# Side-chain substitutions in a minibinder against a Phytophthora bZIP transcription factor

The target was a bZIP transcription factor from Phytophthora.

Target sequence: MALNVTDGNLRGVEALLENWRVFSLSFDNVHVELEHLHKAAEGSLIATTTTSVTISENTLQRLFPHLNSDGKGGVEGGEWSDLAKKLLGQCLVMRGSVRFDWDGTMERVVDMFSQLDMLSPMLRVLGSLEDVSFVFEKALISPDGRLNLHVEGGFRSNIRSR

Starting binder: MRKTFEEVKREVREAIREEEERRGGRPLDPEEKAAVIARFLNKRYDFPELMELLVEFLDDEPPEFFS

Modelled complex:
Amino acid sequence: MALNVTDGNLRGVEALLENWRVFSLSFDNVHVELEHLHKAAEGSLIATTTTSVTISENTLQRLFPHLNSDGKGGVEGGEWSDLAKKLLGQCLVMRGSVRFDWDGTMERVVDMFSQLDMLSPMLRVLGSLEDVSFVFEKALISPDGRLNLHVEGGFRSNIRSR
Amino acid sequence: MRKTFEEVKREVREAIREEEERRGGRPLDPEEKAAVIARFLNKRYDFPELMELLVEFLDDEPPEFFS
């Protein structure tokens, strides 16, 4: 499997930081509270976080285009579905963590792993697992907060992994 | 107006020193230092800059966190 391990020292960290920048541009009112830093294992540090975001029309267009029911800028059009209308304006509060892996040979952080619980607040807003499943099925963000936007330079495509 | 990373480091080190003095002068252990750093950064920076600075700080002072 051709993972980006050999580039993970710089590109992996920079890629994750860029992913967080895109995340910040996709939602309104993004706030991250750094709750705690603790040592997890030799060479690893975990930051425990609480992340608050507000779903906007930009969020729906960027991350949930399949919820657009009639035509412009999305999968189905310019009018948002009833499900999208439930989401619009909602504040999601997500518990999460970031693990930092430091390499003594490179003397730097060489890898980061971020995980957010988007599932729990989404279930609270939508009220059923069936609706949550539909929202995430073709979304460009997974229930653990990972963005699936990046494939080629100026273009983005849907990438689903199971 | 914008602080350099070296200025941020000096302020973080001063925050650590002030906490050590408040506790009678003993050096903070790594977990206590991590708490001071988290509190300092969280009060002054928003995401994603907060995380960028944390990475830079960890690169610069890793023995205190990973020993």
């Amino acid at each position: 499997m051709a993972l980006n391990v050999t580039d993970g020292n710089l590109r992996g960290v920079e890629a994750l930081l860029e992913n967080w920048r895109v995340f910040s541009l996709s939602f309104d009112n993004v706030h991250v509270e750094l709750e705690h830093l603790h040592k997890a294992a030799e060479g690893s540090l975990i930051a425990t976080t609480t992340t608050s975001v507000t779903i906007s029309e930009n969020t729906l267009q960027r991350l949930f285009p399949h919820l657009n029911s009639d035509g412009k800028g999305g999968v189905e059009g310019g009018e948002w579905s009833d499900l999208a209308k439930k989401l619009l304006g909602q504040c999601l509060v997500m518990r999460g963590s970031v693990r930092f892996d430091w390499d003594g040979t490179m003397e730097r952080v060489v890898d980061m792993f971020s995980q957010l619980d988007m599932l729990s607040p989404m279930l609270r807003v939508l009220g059923s697992l069936e609706d949550v499943s539909f929202v995430f099925e073709k979304a460009l963000i997974s229930p653990d907060g990972r963005l699936n936007l990046h494939v080629e330079g100026g273009f983005r495509s849907n990438i689903r992994s199971r | 107006m914008r602080k350099t990373f070296e200025e941020v480091k000096r302020e973080v080190r001063e925050a650590i020193r002030e906490e050590e003095e408040r506790r009678g002068g003993r050096p903070l252990d790594p977990e206590e230092k991590a708490a001071v750093i988290a509190r300092f950064l969280n009060k002054r920076y928003d995401f994603p800059e907060l995380m960028e600075l944390l990475v830079e700080f960890l690169d610069d002072e890793p023995p205190e966190f990973f020993s």

All structures and binding effects were computed, not measured, and may be mistaken.

## Helices 2 and 3 against the target's strands

The p.Glu52Asp/p.Leu58Gly variant was predicted to be a far worse binder than the starting design, which remained the baseline. In binder helix 3, Glu52 had touched target Leu17, and Leu58 had nestled among target Leu45, Phe100 and Val109. The variant could not be placed reliably on the target. Glycine removes a hydrophobic side chain and tends to destabilize helices, but its effect was not separated from that of shortening Glu52.

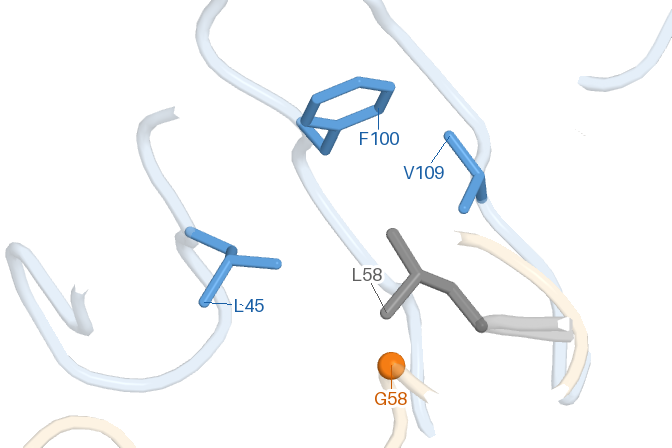
The p.Leu58Gly substitution is overlaid on the baseline pose, with the old side chain gray, the new residue orange, and target Leu45, Phe100 and Val109 blue. Here and below, any dashes link polar atoms that lie close in one sampled model; the text goes by what most predictions agree on, which may be fewer bonds.

The predicted effect of p.Ala38Phe/p.Asn42Ser on binding was essentially nil, and the baseline was retained. In binder helix 2, Phe38 lay against target Leu34, as alanine had. Asn42 had hydrogen-bonded to target Glu33 and the Leu34 backbone, whereas Ser42 only grazed target Val32. Binder Pro48 reached target Arg21, while binder Leu50, Leu54 and Leu58 lost some packing. The larger ring may have offset these losses, although neither substitution was tested alone.

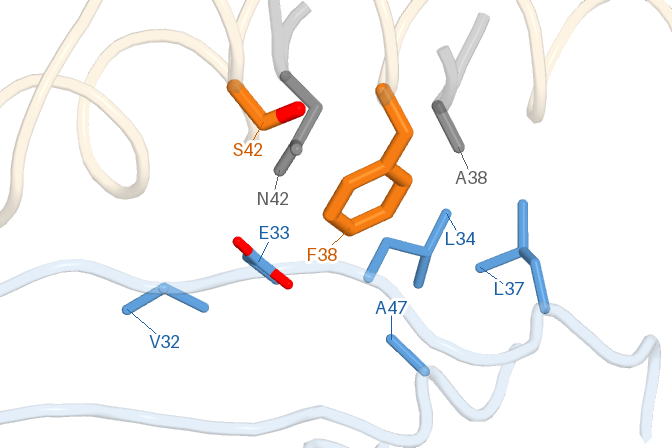
The p.Ala38Phe/p.Asn42Ser substitutions are shown with target Val32, Glu33, Leu34 and Leu37.

Compared with the baseline, p.Leu54Asn was predicted to reduce affinity sharply and was dropped. Binder Leu54 had bridged target Leu34, Leu37 and Phe100, and no dependable binding mode emerged with asparagine. A short amide probably suits this nonpolar patch poorly, since burial would strip away its water without supplying new hydrogen bonds.

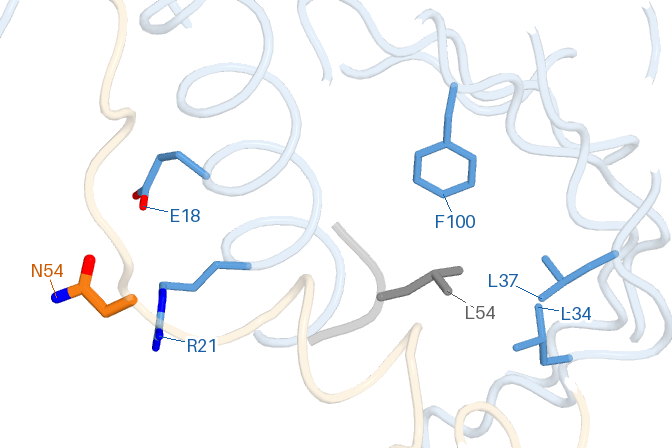
The p.Leu54Asn substitution is overlaid on the baseline pose near target Leu34, Leu37 and Phe100.

## The ends of helix 3 and the C-terminal loop

The binder with p.Pro48Tyr was predicted to underperform the baseline and was set aside. Pro48, near the start of helix 3, had made no consistent target contact, and the variant's position was uncertain. Lost contacts therefore did not explain the result, although proline may have helped shape the start of the helix.

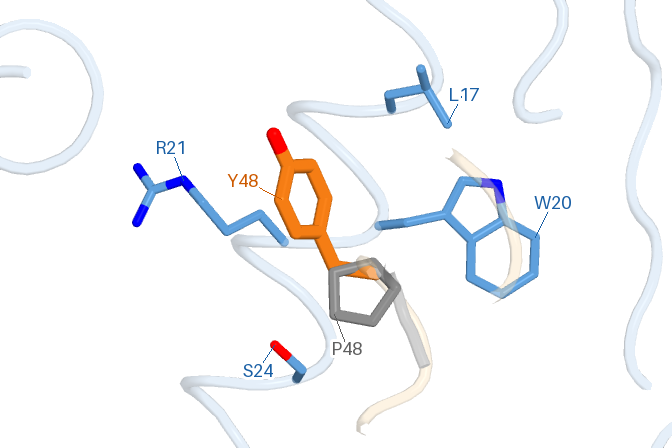
The p.Pro48Tyr substitution is shown with target Leu17, Trp20, Arg21 and Ser24.

The p.Phe66Ser substitution made predicted binding much weaker than the baseline's and was not kept. Phe66, in the binder's C-terminal loop, had rested on target Leu45, and the serine variant gave no trustworthy complex. The ring plausibly fastened the loop to this hydrophobic surface in a way that a small polar side chain could not.

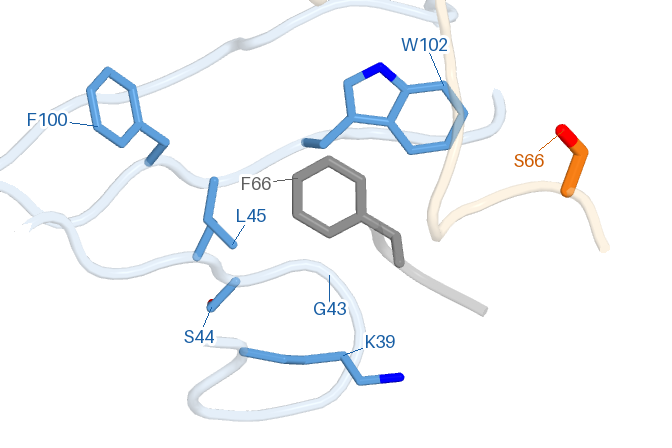
The p.Phe66Ser substitution is overlaid on the baseline pose near target Lys39, Leu45 and Trp102.

The p.Asp59Phe variant was modelled as a far worse binder than the baseline and was discarded. Binder Asp59 had lain against target Arg108 and hydrogen-bonded to the backbone of target Val109. The variant's own contacts could not be established, but a phenyl ring cannot form such a bond and was probably ill suited to this polar site.

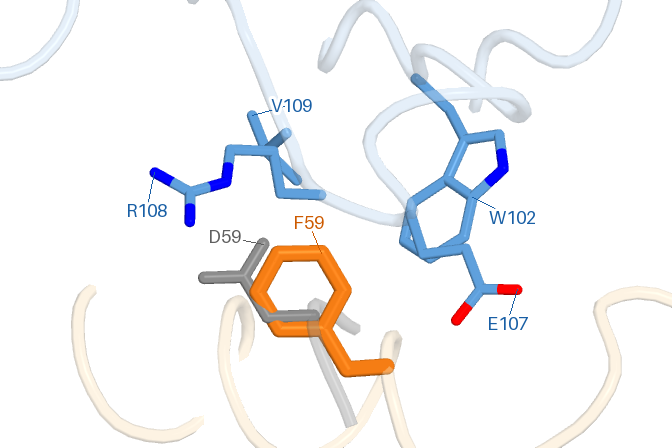
The p.Asp59Phe substitution is shown with target Trp102, Glu107, Arg108 and Val109.

## Along the contact face of helix 3

The computed effect of p.Val55Met was to reduce binding relative to the baseline, which stood. Binder Val55 had fitted against target Phe100, Val109 and Met112, whereas the variant had no well-defined placement. Because methionine is also hydrophobic, the result suggested that this site favored valine's compact shape.

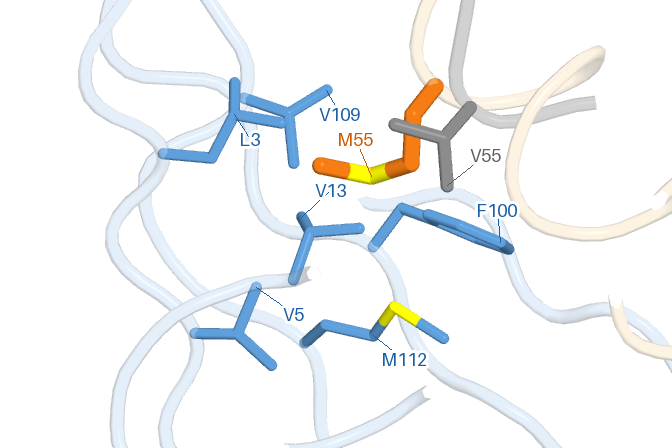
The p.Val55Met substitution is shown with target Val13, Phe100, Val109 and Met112.

Relative to the baseline, p.Leu54Gln was predicted to lower affinity greatly and was rejected. No credible arrangement replaced the leucine's contacts with target Leu34, Leu37 and Phe100. Glutamine is longer than asparagine yet also fared very poorly, pointing to polarity more than reach as the problem.

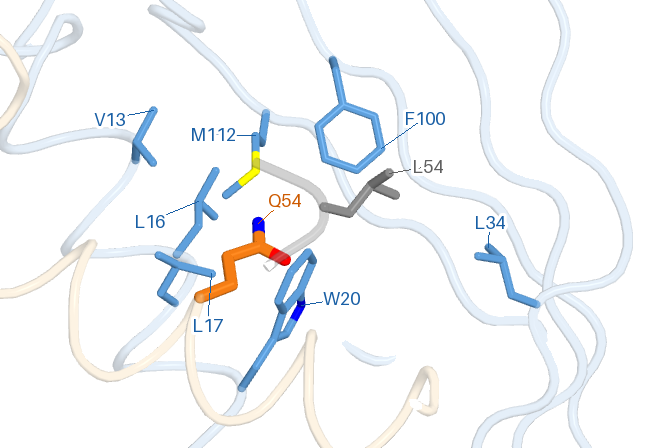
The p.Leu54Gln substitution is overlaid on the baseline pose near target Trp20, Leu34 and Phe100.

The binder with p.Leu50Glu was predicted to outbind the baseline and replaced it. Glu50 touched target Leu34, as leucine had. Binder Leu41 and Met51 also gained contact with that residue, while binder Leu58 lost contact with target Val109. Position 50 may lie at the rim of the interface, where a carboxylate can stay hydrated, and the gain may have come from its neighbors repacking.

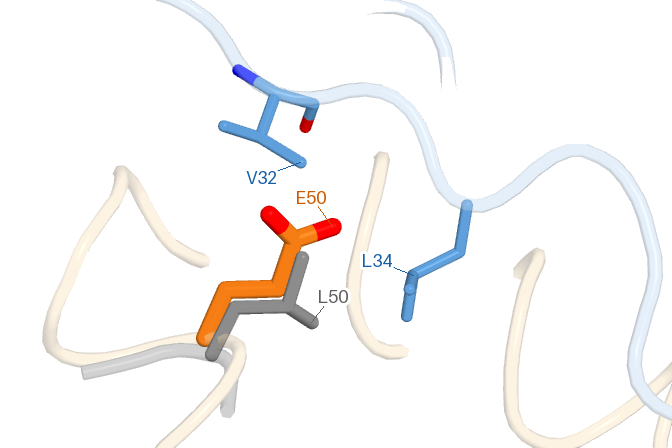
The p.Leu50Glu substitution is shown with target Val32 and Leu34.

Adding p.Asp59Asn made predicted binding stronger, and the design carrying Glu50 and Asn59 became the baseline. Asn59 preserved both the contact with target Arg108 and the hydrogen bond to the target Val109 backbone, and binder Pro48 gained contact with target Trp20. A negative charge was apparently unnecessary beside the arginine, though the unchanged local contacts did not explain the improvement.

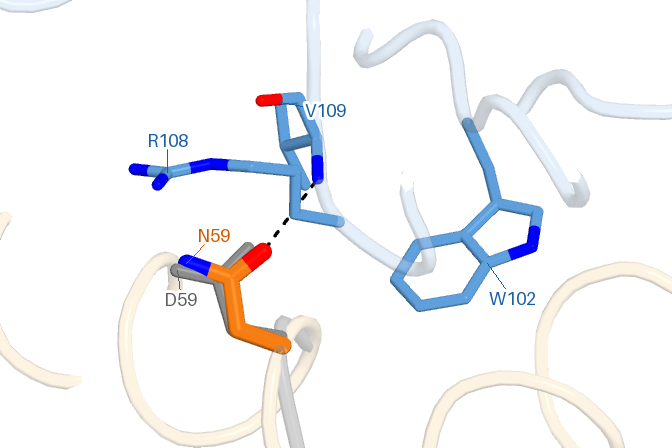
The p.Asp59Asn substitution is shown with target Trp102, Arg108 and Val109.

The p.Glu50Phe/p.Leu58Phe variant was computed to be a worse binder than this baseline and was not adopted. In the baseline model, binder Glu50 touched target Val32, and Leu58 met target Leu45, Phe100 and Val109. Phe50 extended its reach to target Leu34, but Phe58 lost target Val109. Binder Leu41 and Phe47 also lost contacts, while Glu52 gained target Leu17. The bulkier rings may have disturbed the seating of the helices.

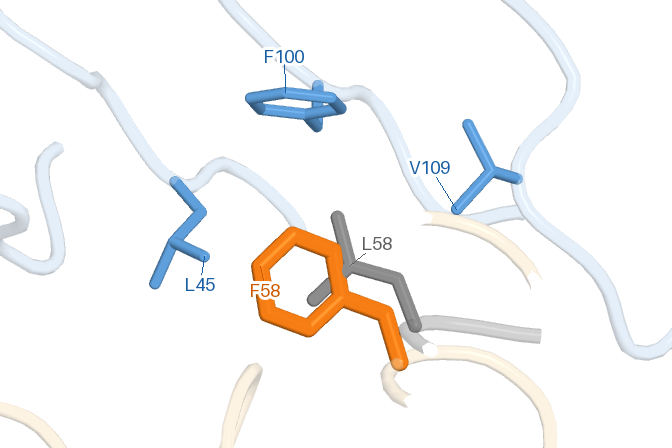
The p.Leu58Phe substitution of the paired design is shown with target Leu45, Phe100 and Val109.

What p.Leu58Phe did alone was to reduce predicted binding severely, leaving the baseline in place. Phe58 retained leucine's contacts with target Leu45, Phe100 and Val109, but a salt bridge between binder Glu52 and target Arg21 disappeared. A rigid ring may reach the same partners while fitting them less well. The milder loss in the paired design suggested that Phe50 had partly compensated.

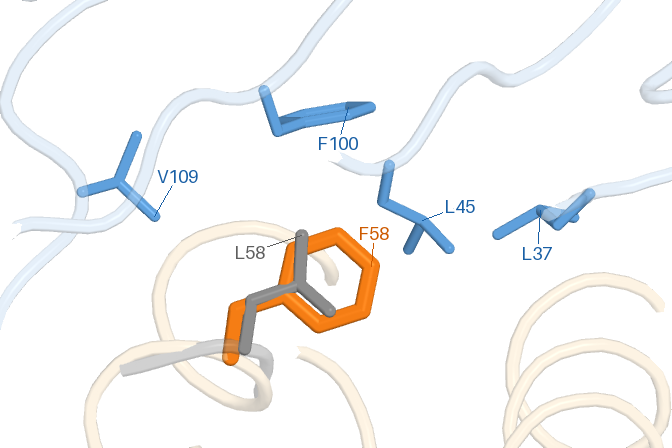
The lone p.Leu58Phe substitution is shown with target Leu37, Leu45, Phe100 and Val109.

Against the same baseline, p.Leu58Arg was predicted to diminish affinity markedly and was dropped. The variant lacked a reliable bound structure. Arginine would bring a long, charged side chain into the hydrophobic site formed by target Leu45, Phe100 and Val109. Together with the glycine and phenylalanine designs, this implied that both size and chemistry mattered at position 58.

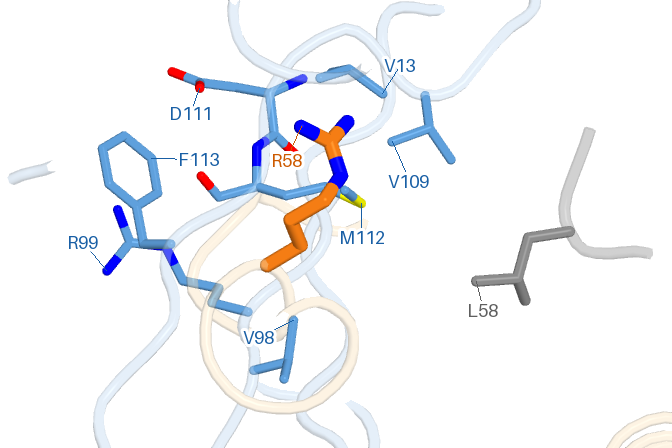
The p.Leu58Arg substitution is overlaid on the baseline pose near target Val98, Val109 and Met112.

## Helix 2 and the first turns of helix 3

The binder with p.Ala34Lys/p.Glu50Ala outbound the baseline in the prediction and became the new baseline, retaining Asn59. Binder Lys34 kept alanine's contact with target Leu37, whereas Ala50 gave up target Val32 and had no steady partner. The binder shifted, bringing its Ile37, Phe47 and Met51 against target Leu37, Val98 and Phe100, respectively. Phe47 left target Ser24 and Val30, and Pro48 left target Arg21. Closer seating on the hydrophobic strands may explain the gain, which could not be assigned to either substitution alone.

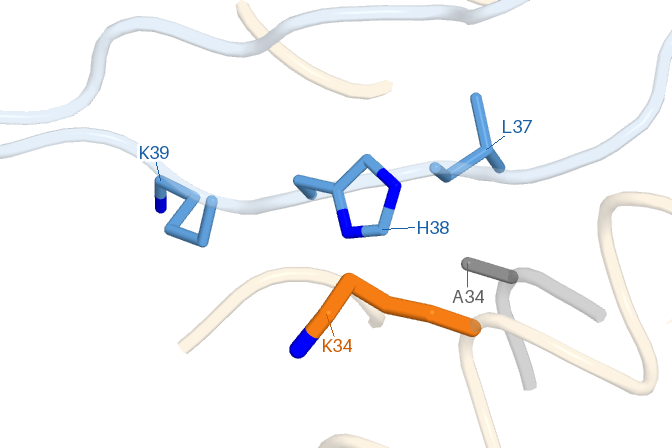
The p.Ala34Lys substitution is shown with target Leu37, His38 and Lys39.

The p.Met51His substitution made modelled binding far weaker than that of the new baseline and was not retained. Binder Met51 had contacted target Val98 and Phe100, and histidine kept these partners while adding target Met112. Burying a polar ring among nonpolar side chains probably cost more than the added contact returned.

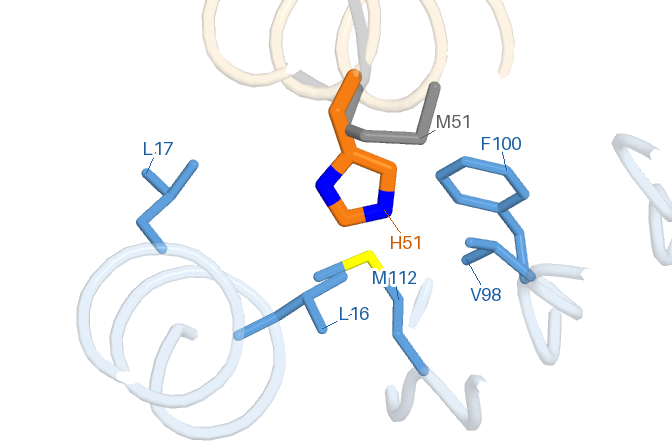
The p.Met51His substitution is shown with target Val98, Phe100 and Met112.

The p.Ala38Asp variant was predicted to be a much poorer binder than the baseline and was discarded. Binder Ala38 had sat against target Leu34 and Leu37, and the variant could not be positioned with any certainty. A carboxylate would probably be both crowded and poorly hydrated between these leucines.

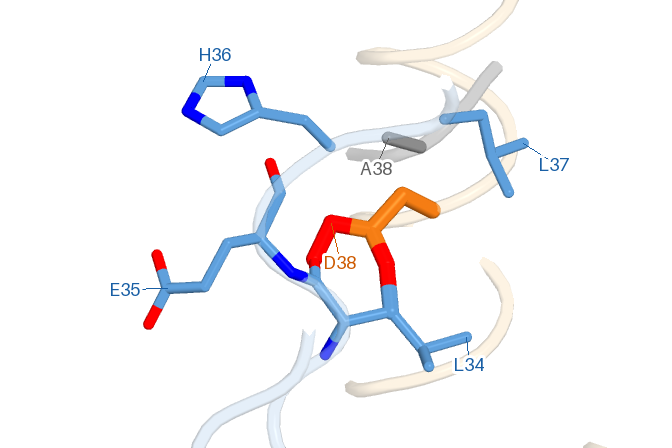
The p.Ala38Asp substitution is shown with target Leu34, Glu35, His36 and Leu37.

The expected effect of p.Ala38Thr/p.Met51Trp was a large loss of binding, so the baseline was unchanged. Binder Thr38 kept target Leu34 but lost Leu37. Trp51 spread beyond target Val98 and Phe100 to Trp20, Leu34, Ala47 and Thr49, while binder Ile37 and Phe47 parted from target Leu37 and Val98, respectively. The indole may have wedged its neighbors away, although threonine could also have contributed.

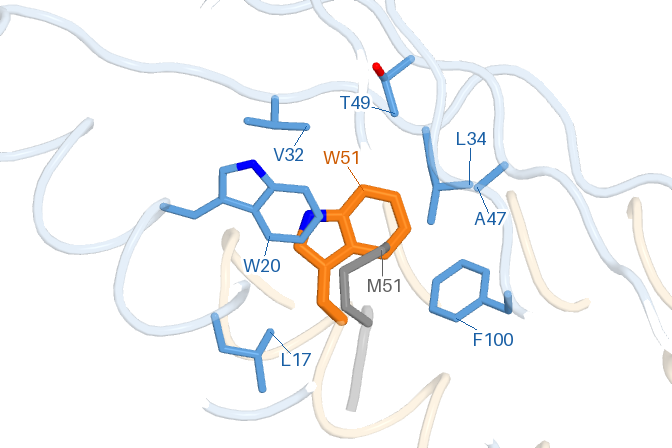
The p.Met51Trp substitution is shown with target Trp20, Leu34, Ala47, Thr49 and Phe100.

## The interface as a whole

The best design overall carried p.Ala34Lys/p.Leu50Ala/p.Asp59Asn relative to the start. It was predicted to bind far better than the starting binder, and its interface was modelled with confidence.

Final binder: MRKTFEEVKREVREAIREEEERRGGRPLDPEEKKAVIARFLNKRYDFPEAMELLVEFLNDEPPEFFS

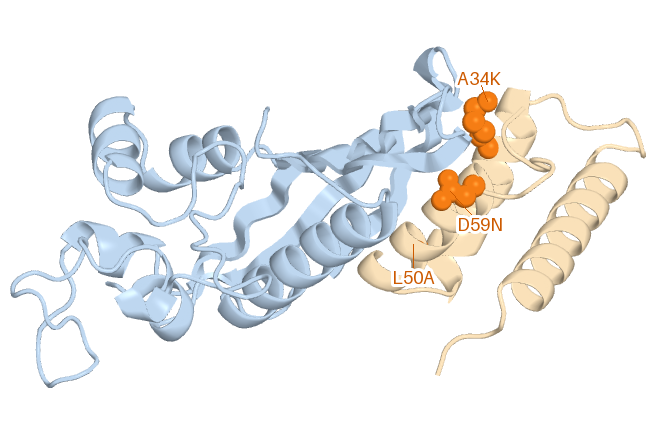
The final complex is shown with the target pale blue, the binder pale orange, and side chains that differ from the start as orange spheres.

The predictions favored a closely fitted hydrophobic face over target Leu34, Leu37, Leu45, Val98, Phe100 and Met112. On the binder, this meant flexible methionine at 51, leucines at 54 and 58, compact valine at 55 and phenylalanine at 66, with Ile37, Leu41 and Phe47 adding further packing. Proline was preferred to tyrosine at 48. Position 38 suited alanine and tolerated phenylalanine alongside Ser42, but did not tolerate aspartate.

At the margins, the predictions favored a small hydrogen-bonding residue at binder position 59, with asparagine ahead of aspartate. Binder Asn42 retained its hydrogen bonds, though these were not shown to be essential. Position 50 did not need a large hydrophobic group, and alanine there was favored together with lysine at 34. The changes to avoid were polar or charged groups in the hydrophobic center, larger side chains at 55 and 58, an aromatic ring at 59, and loss of the ring at 66. At 51, designs that touched more of the target were nonetheless predicted to bind much less well.